The target is an AlpA family phage regulatory protein from Alkanindiges illinoisensis.

Target sequence: MQHNTLPSGANIRFMRLPEVLARYPVSRSSWWRGIKAGQYPKPYKLSANVTAWLESDIESFLQSLANQQGAGHE

Starting nanobody, numbered sequentially along the chain: EVQLQASGGGFVQPGGSLRLSCAASGSTFGINLMGWFRQAPGKEREFVSAIRWSGDSSSYYADSVKGRFTISRDNSKNTVYLQMNSLRAEDTATYYCAPLYPVVDPDAYDYWGQGTQVTVSS

Co-folded model of the target and the binder:
């Protein structure tokens, strides 16, 4: 659902790989394998040497896992 | 598909201002972020700023331009703007606008069309 009036001034934050893996601790190789398999959020290439993930994508991914755990819990 | 046209570059003295425009033609459906990049001769492309294209108008600025540049959008005109204030010689570059797409292969990005030259010199 999209809002017609949106808050201004919110900041976009990008996360580099070490920060991502601190939040979701899998190996680097497992992380990249999962991205290629469509299981994990894809990164953005911000420059030739900078690959980063949008924080909101990582948060949505983590929230979806929490929802799956909650949905299966009864 | 989307086609982007950056404009508004020029010659300006240090401390001056310019406003760049990036007009999109074609469909912007599915675009999450629009971004500004710059490249000076002999240097790597630098990510300058980005704005969320739909939904809220969240923005990002590289440290080198924070406080001096302001990104904005007008979706009724399919246009992104970059207001550049307090310009310095090191801001001299060709400026490009592009949608940012998530990629699986980090080397998949290519150069987005023609840019607009900004030259800051005394």
């Amino acid at each position: 659902m999209q809002h017609n009036t949106l808050p201004s001034g919110a900041n976009i934050r990008f996360m580099r790989l070490p920060e991502v893996l601190a939040r979701y601790p899998v190996s680097r190789s497992s992380w990249w394998r999962g991205i290629k398999a469509g299981q994990y959020p894809k990164p953005y290439k911000l420059s030739a040497n900078v690959t980063a993930w949008l924080e909101s994508d990582i948060e949505s991914f983590l929230q979806s896992l929490a929802n799956q755990q909650g949905a299966g819990h009864e | 598909e989307v086609q982007l046209q950056a404009s508004g570059g020029g010659f300006v003295q240090p401390g001056g201002s310019l406003r760049l425009s990036c007009a999109a033609s074609g469909s912007t459906f599915g675009i999450n972020l629009m971004g500004w990049f710059r490249q000076a001769p002999g240097k790597e492309r630098e990510f300058v700023s980005a704005i969320r294209w739909s939904g809220d108008s969240s923005s990002y600025y590289a440290d080198s331009v924070k406080g001096r540049f302001t990104i904005s959008r007008d979706n009724s005109k399919n246009t992104v703007y970059l207001q550049m204030n307090s310009l310095r010689a090191e801001d001299t570059a060709t400026y490009y606008c592009a949608p940012l797409y998530p990629v699986v292969d980090p080397d998949a990005y290519d150069y987005w069309g023609q840019g607009t030259q900004v030259t800051v010199s005394s």

All structures and binding outcomes here come from computer predictions, and none was measured.

The first design paired S58A in CDR2 with P102R in CDR3. S58 had rested against the target's A10 and I12, and P102 against its K42 and Y44. The model expected binding to hold, so the starting nanobody remained the reference. A58 kept only I12, while R102 kept both neighbors, hydrogen-bonded to them and formed a salt bridge with the target's D57. These new polar bonds may have only repaid the cost of shedding water.

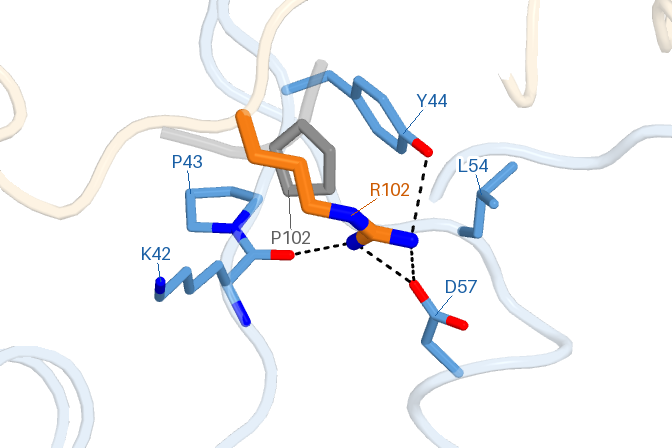
P102R beside the target's K42, Y44 and D57, with the old side chain gray, the new one orange and target residues blue. Throughout, dashed lines are the polar contacts of just the one model drawn; the text goes by what most predictions agree on, which may be fewer bonds.

R52W and V104Q changed a CDR2 arginine that grazed the target's I12 and S56, and a CDR3 valine that packed against its K36 and K42. The variant was predicted to bind worse and was dropped. W52 reached the target's L6, A10, I12 and L54, but Q104 lost K36. Hydrogen bonds from the binder's N32 and S59 also vanished, suggesting that the new contacts came at the expense of the existing fit.

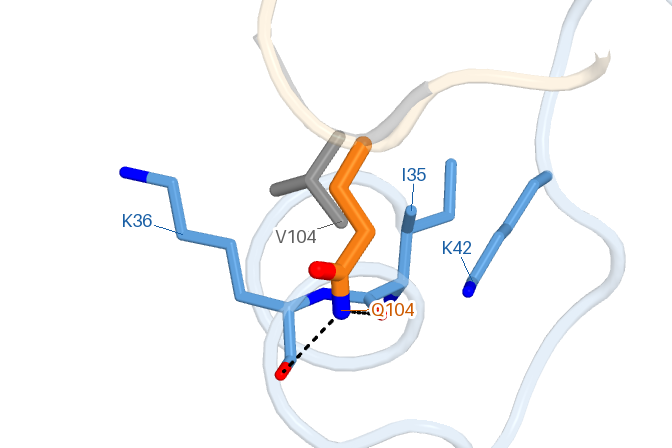
V104Q with the target's I35, K36 and K42.

D56P and P106N replaced a CDR2 aspartate with no lasting target contact and a CDR3 proline whose backbone bonded to the target's K45. The predicted outcome was a wash, and the reference stayed. P56 made no steady contact either. N106 kept the backbone bond and added a hydrogen bond to the target's T51, which brought the pair no evident advantage.

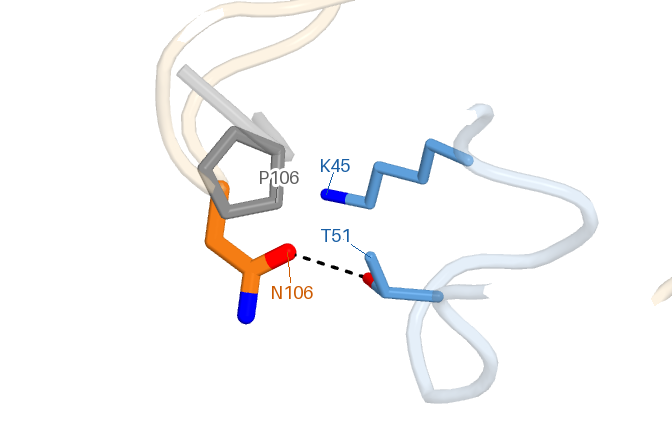
P106N with the target's K45 and T51.

In CDR2, A50Y and S54V altered an alanine that just brushed the target's I12 and a serine with no stable contact. The model expected binding to fall sharply and could not place the binder with confidence. A tyrosine may be too large for position 50, though there was no reliable structure to confirm that.

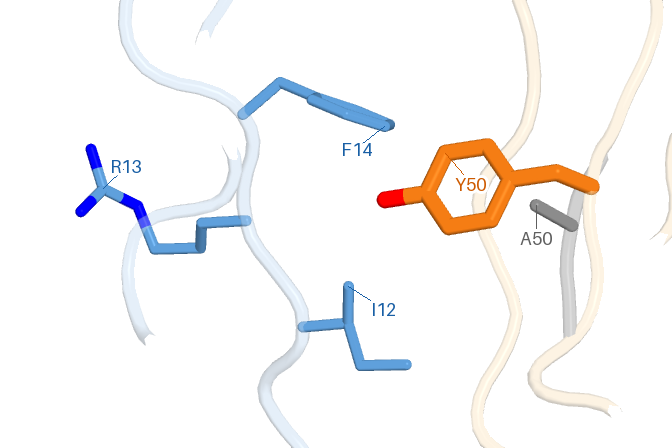
A50Y near the target's I12, R13 and F14.

D105S and D110M replaced two CDR3 aspartates, neither in steady contact with the target. This variant was predicted to bind better and became the reference. M110 lay against the target's K45, L46 and S47, S105 grazed its W32, and the binder's V104 gained contact with its I35. Methionine's flexible, nonpolar chain plausibly suited that strand, although removing two negative charges may also have mattered.

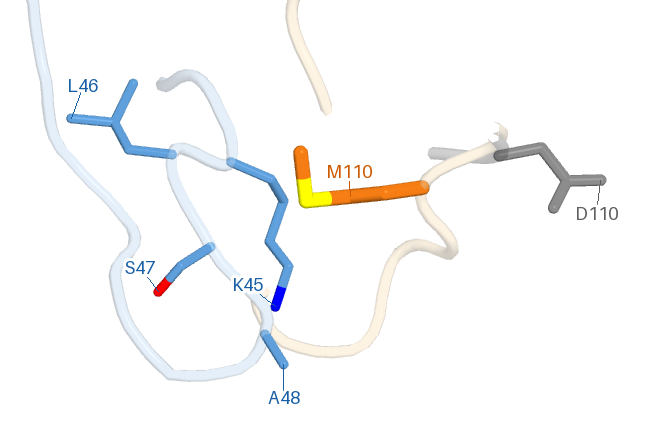
D110M with the target's K45, L46, S47 and A48.

Next came N32P and S105L. In CDR1, N32 had hydrogen-bonded to the target's Y44, while S105 lightly touched its W32. Against the new reference, the computed result was a loss. P32 still leaned on Y44, but proline has no polar side chain to make that bond. L105 found no steady partner, and the binder's V104 lost I35, so either mutation could have been responsible.

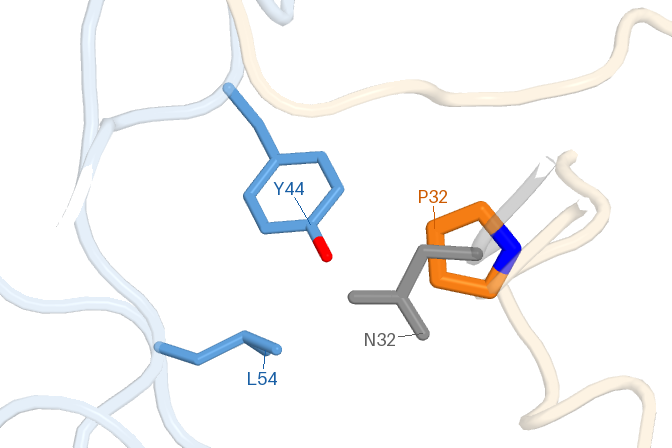
N32P with the target's Y44 and L54.

N32Y changed the same asparagine, alongside V103T in CDR3, where valine packed against the target's P43 and bonded to it backbone to backbone. The model expected binding to fall. T103 preserved both interactions, whereas Y32 traded the Y44 bond for contact with the target's L54. The missing bond may have hurt, as may the extra polarity at 103.

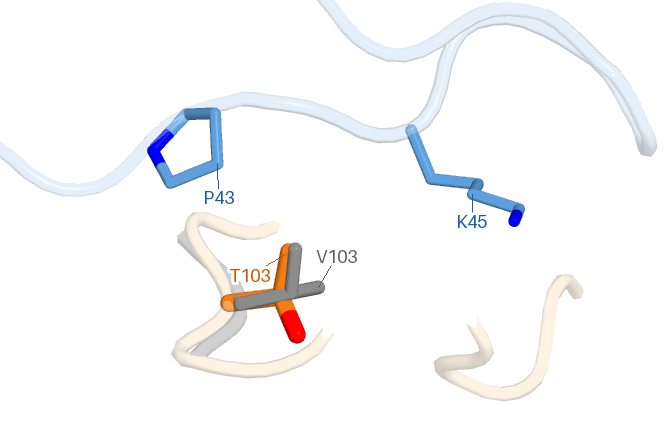
V103T with the target's P43 and K45.

N32S and V104G shortened both the asparagine bonded to the target's Y44 and the valine nestled among its I35, K36 and K42. This variant was predicted to bind much worse. The binder shifted, leaving S32 without a steady contact and G104 barely reaching K42. The binder's P106 lost its hold on the target's W32 and K45, and M110 also lost K45. Glycine probably removed an anchor and loosened the loop.

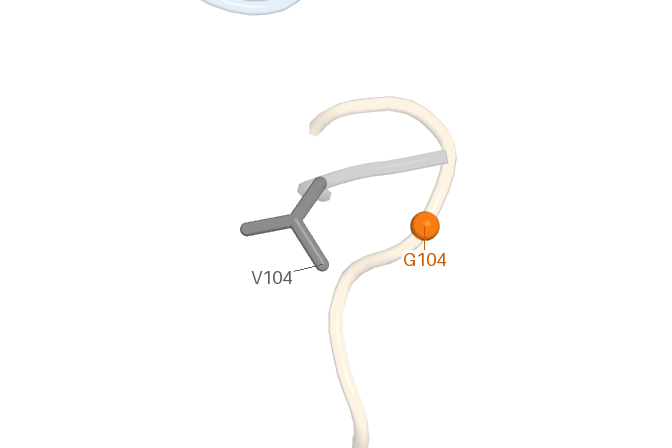
V104G, with the old binder overlaid on the new pose and no target residue near enough to draw.

V103E and M110L changed the valine on the target's P43 and the methionine along its K45, L46 and S47. The predicted outcome was a large loss. E103 kept the backbone bond but no longer packed against P43, and L110 only skimmed K45. A charged glutamate is a poor match for a proline ring, and branched leucine may have lacked methionine's reach.

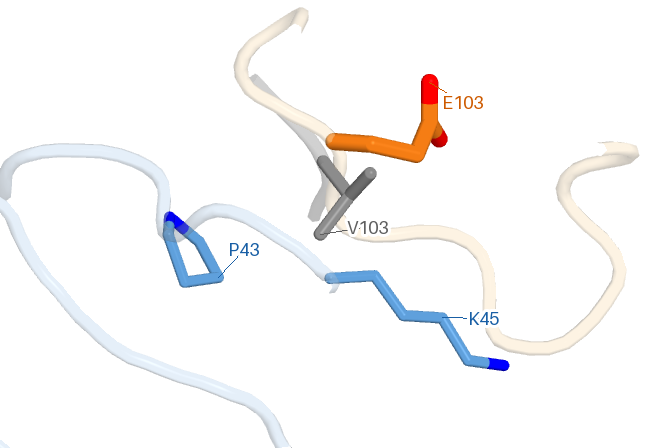
V103E with the target's P43 and K45.

L33N and A50G altered a CDR1 leucine resting on the target's Y44 and L54, and the alanine at the edge of its I12. The model expected binding to drop steeply and found no trustworthy arrangement for the complex. Both mutations removed nonpolar surface, which presumably weakened the fit against this hydrophobic patch.

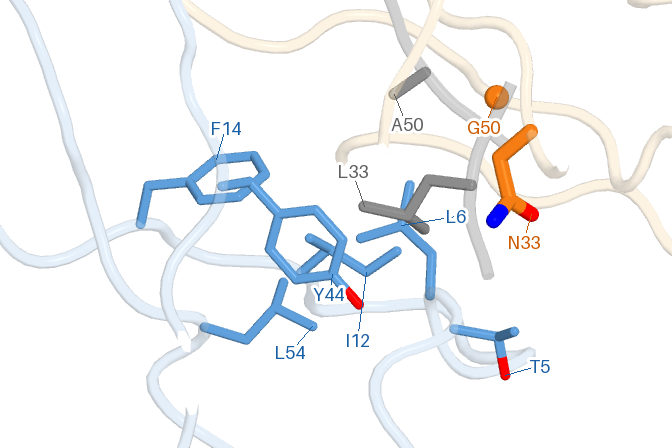
L33N and A50G near the target's I12, F14, Y44 and L54.

Within CDR3, L100M and Y109A replaced a leucine against the target's Y44 and a tyrosine that by then had no steady target contact. The variant was predicted to bind better and took over as the reference, carrying D105S and D110M with it. M100 still packed against Y44, and A109 had no steady partner. The contacts did not explain the gain, and neither mutation was tested alone.

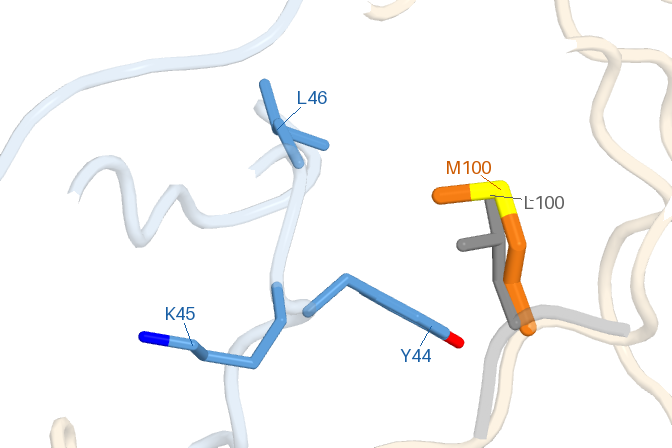
L100M with the target's Y44, K45 and L46.

Y101K and P106F also fell in CDR3. Y101 had brushed the target's P43 and Y44, while P106 sat on its W32 and bonded through the backbone to its K45. The computed result was a heavy loss, yet both replacements kept those contacts, leaving the cause unclear. Lysine may have been unwelcome near the target's own lysines, or phenylalanine too bulky.

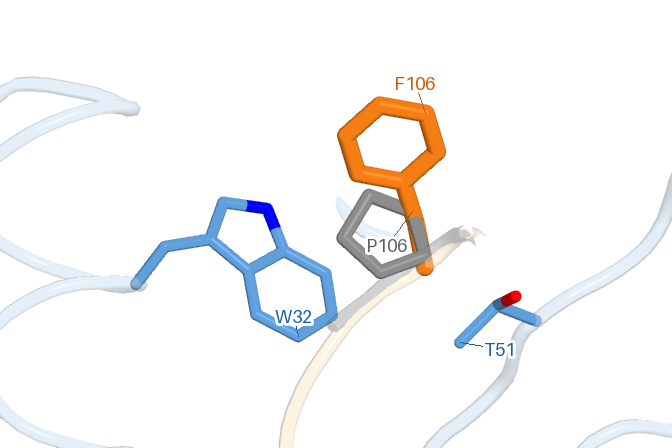
P106F with the target's W32 and T51.

P102L and V104L put leucines in place of the proline on the target's K42 and Y44 and the valine on its I35, K36 and K42. The model expected binding to fall a long way. Both leucines kept the same partners, though the binder's S58 lost the target's I12. Extra bulk may have nudged the binder out of place, but the contacts offered little explanation.

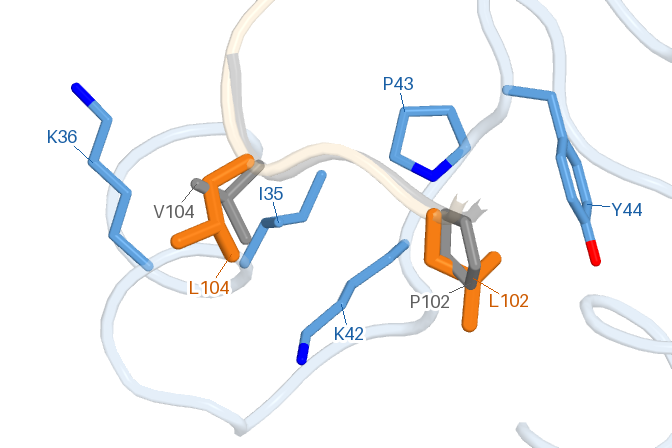
V104L and P102L with the target's I35, K36, K42, P43 and Y44.

S58Y and Y101L changed the serine against the target's I12 and the tyrosine grazing its P43 and Y44. The variant was predicted to bind far worse. Y58 added contact with the target's G9, and L101 kept the same light touches, so no lost contact accounted for the drop. Both replacements of Y101 appeared in much weaker predictions, hinting that its ring supported the loop.

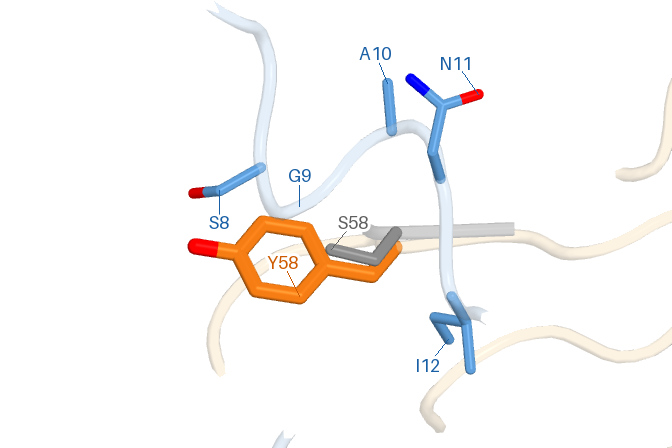
S58Y along the target's G9, A10, N11 and I12.

S57D changed a CDR2 serine just touching the target's G9. It came with V103T, at a valine that now packed against the target's K45 as well as P43. The predicted outcome was a large loss. D57 in the binder gained a hydrogen bond to G9's backbone, while T103 kept P43 but lost K45. Threonine matches valine's shape, so its polarity was a suspect, as was the aspartate's added charge.

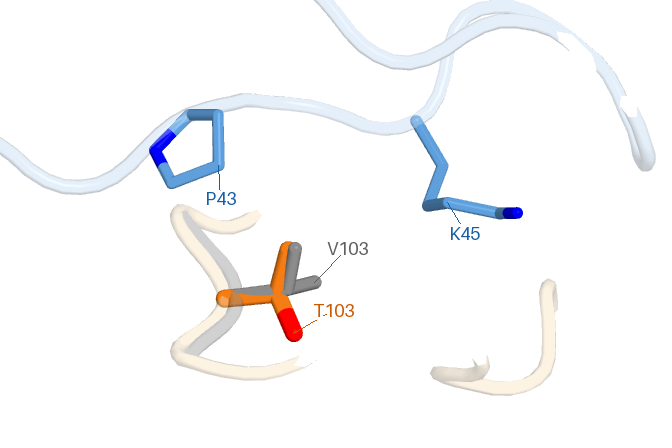
V103T beside the target's P43 and K45.

S58A and V104G trimmed the serine on the target's I12 and the valine among its I35, K36 and K42. The model expected binding to fall sharply. A58 touched the target's A10 and I12, but G104 scarcely reached K42, and the binder's P106 and M110 lost the same contacts as in the earlier V104G design. That repetition, and S58A's earlier place in a neutral pair, pointed to the glycine.

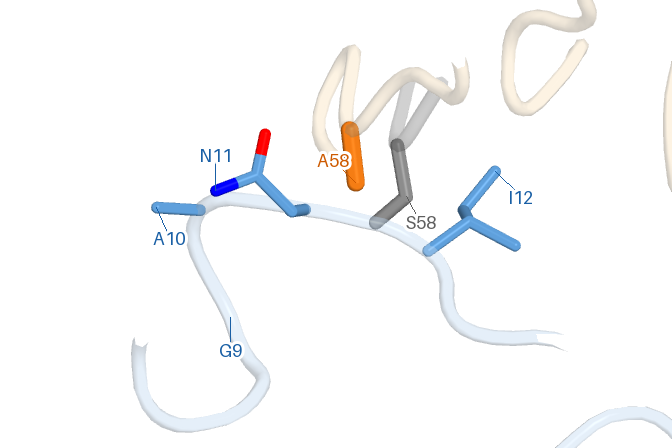
S58A along the target's G9, A10, N11 and I12.

The best design overall combined L100M, D105S, Y109A and D110M, all in CDR3. It was predicted to bind far better than the starting nanobody, with a confidently modelled interface.

Final sequence: EVQLQASGGGFVQPGGSLRLSCAASGSTFGINLMGWFRQAPGKEREFVSAIRWSGDSSSYYADSVKGRFTISRDNSKNTVYLQMNSLRAEDTATYYCAPMYPVVSPDAAMYWGQGTQVTVSS

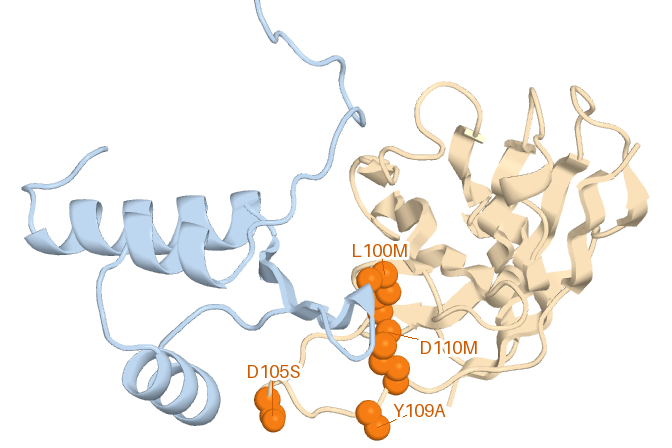
The final complex, with the target pale blue, the binder pale orange and the mutated side chains as orange spheres.

The predictions favor a binder whose CDR3 lays nonpolar side chains along the target's K42 to S47 stretch. That means methionine at 100 against Y44, proline at 102 by K42, valine at 103 on P43 and a flexible methionine at 110 across K45 to S47. A compact valine at 104 meets the target's I35, K36 and K42, while backbone bonds from 103 and 106 hold the loop in place.

Elsewhere, the predictions favor keeping the binder's N32 for its bond to the target's Y44, and its hydrophobic L33, F47 and Y60 around the target's F14. Small residues at 58 and 59 sit against the target's I12, with 59 bonding through its backbone.

They argue against glycine at 104 and, more tentatively because mutations came in pairs, against polar residues at 33, 103 or 104 and replacing A50 or Y101. Extra hydrogen bonds or bulk were no guarantee of better predicted binding.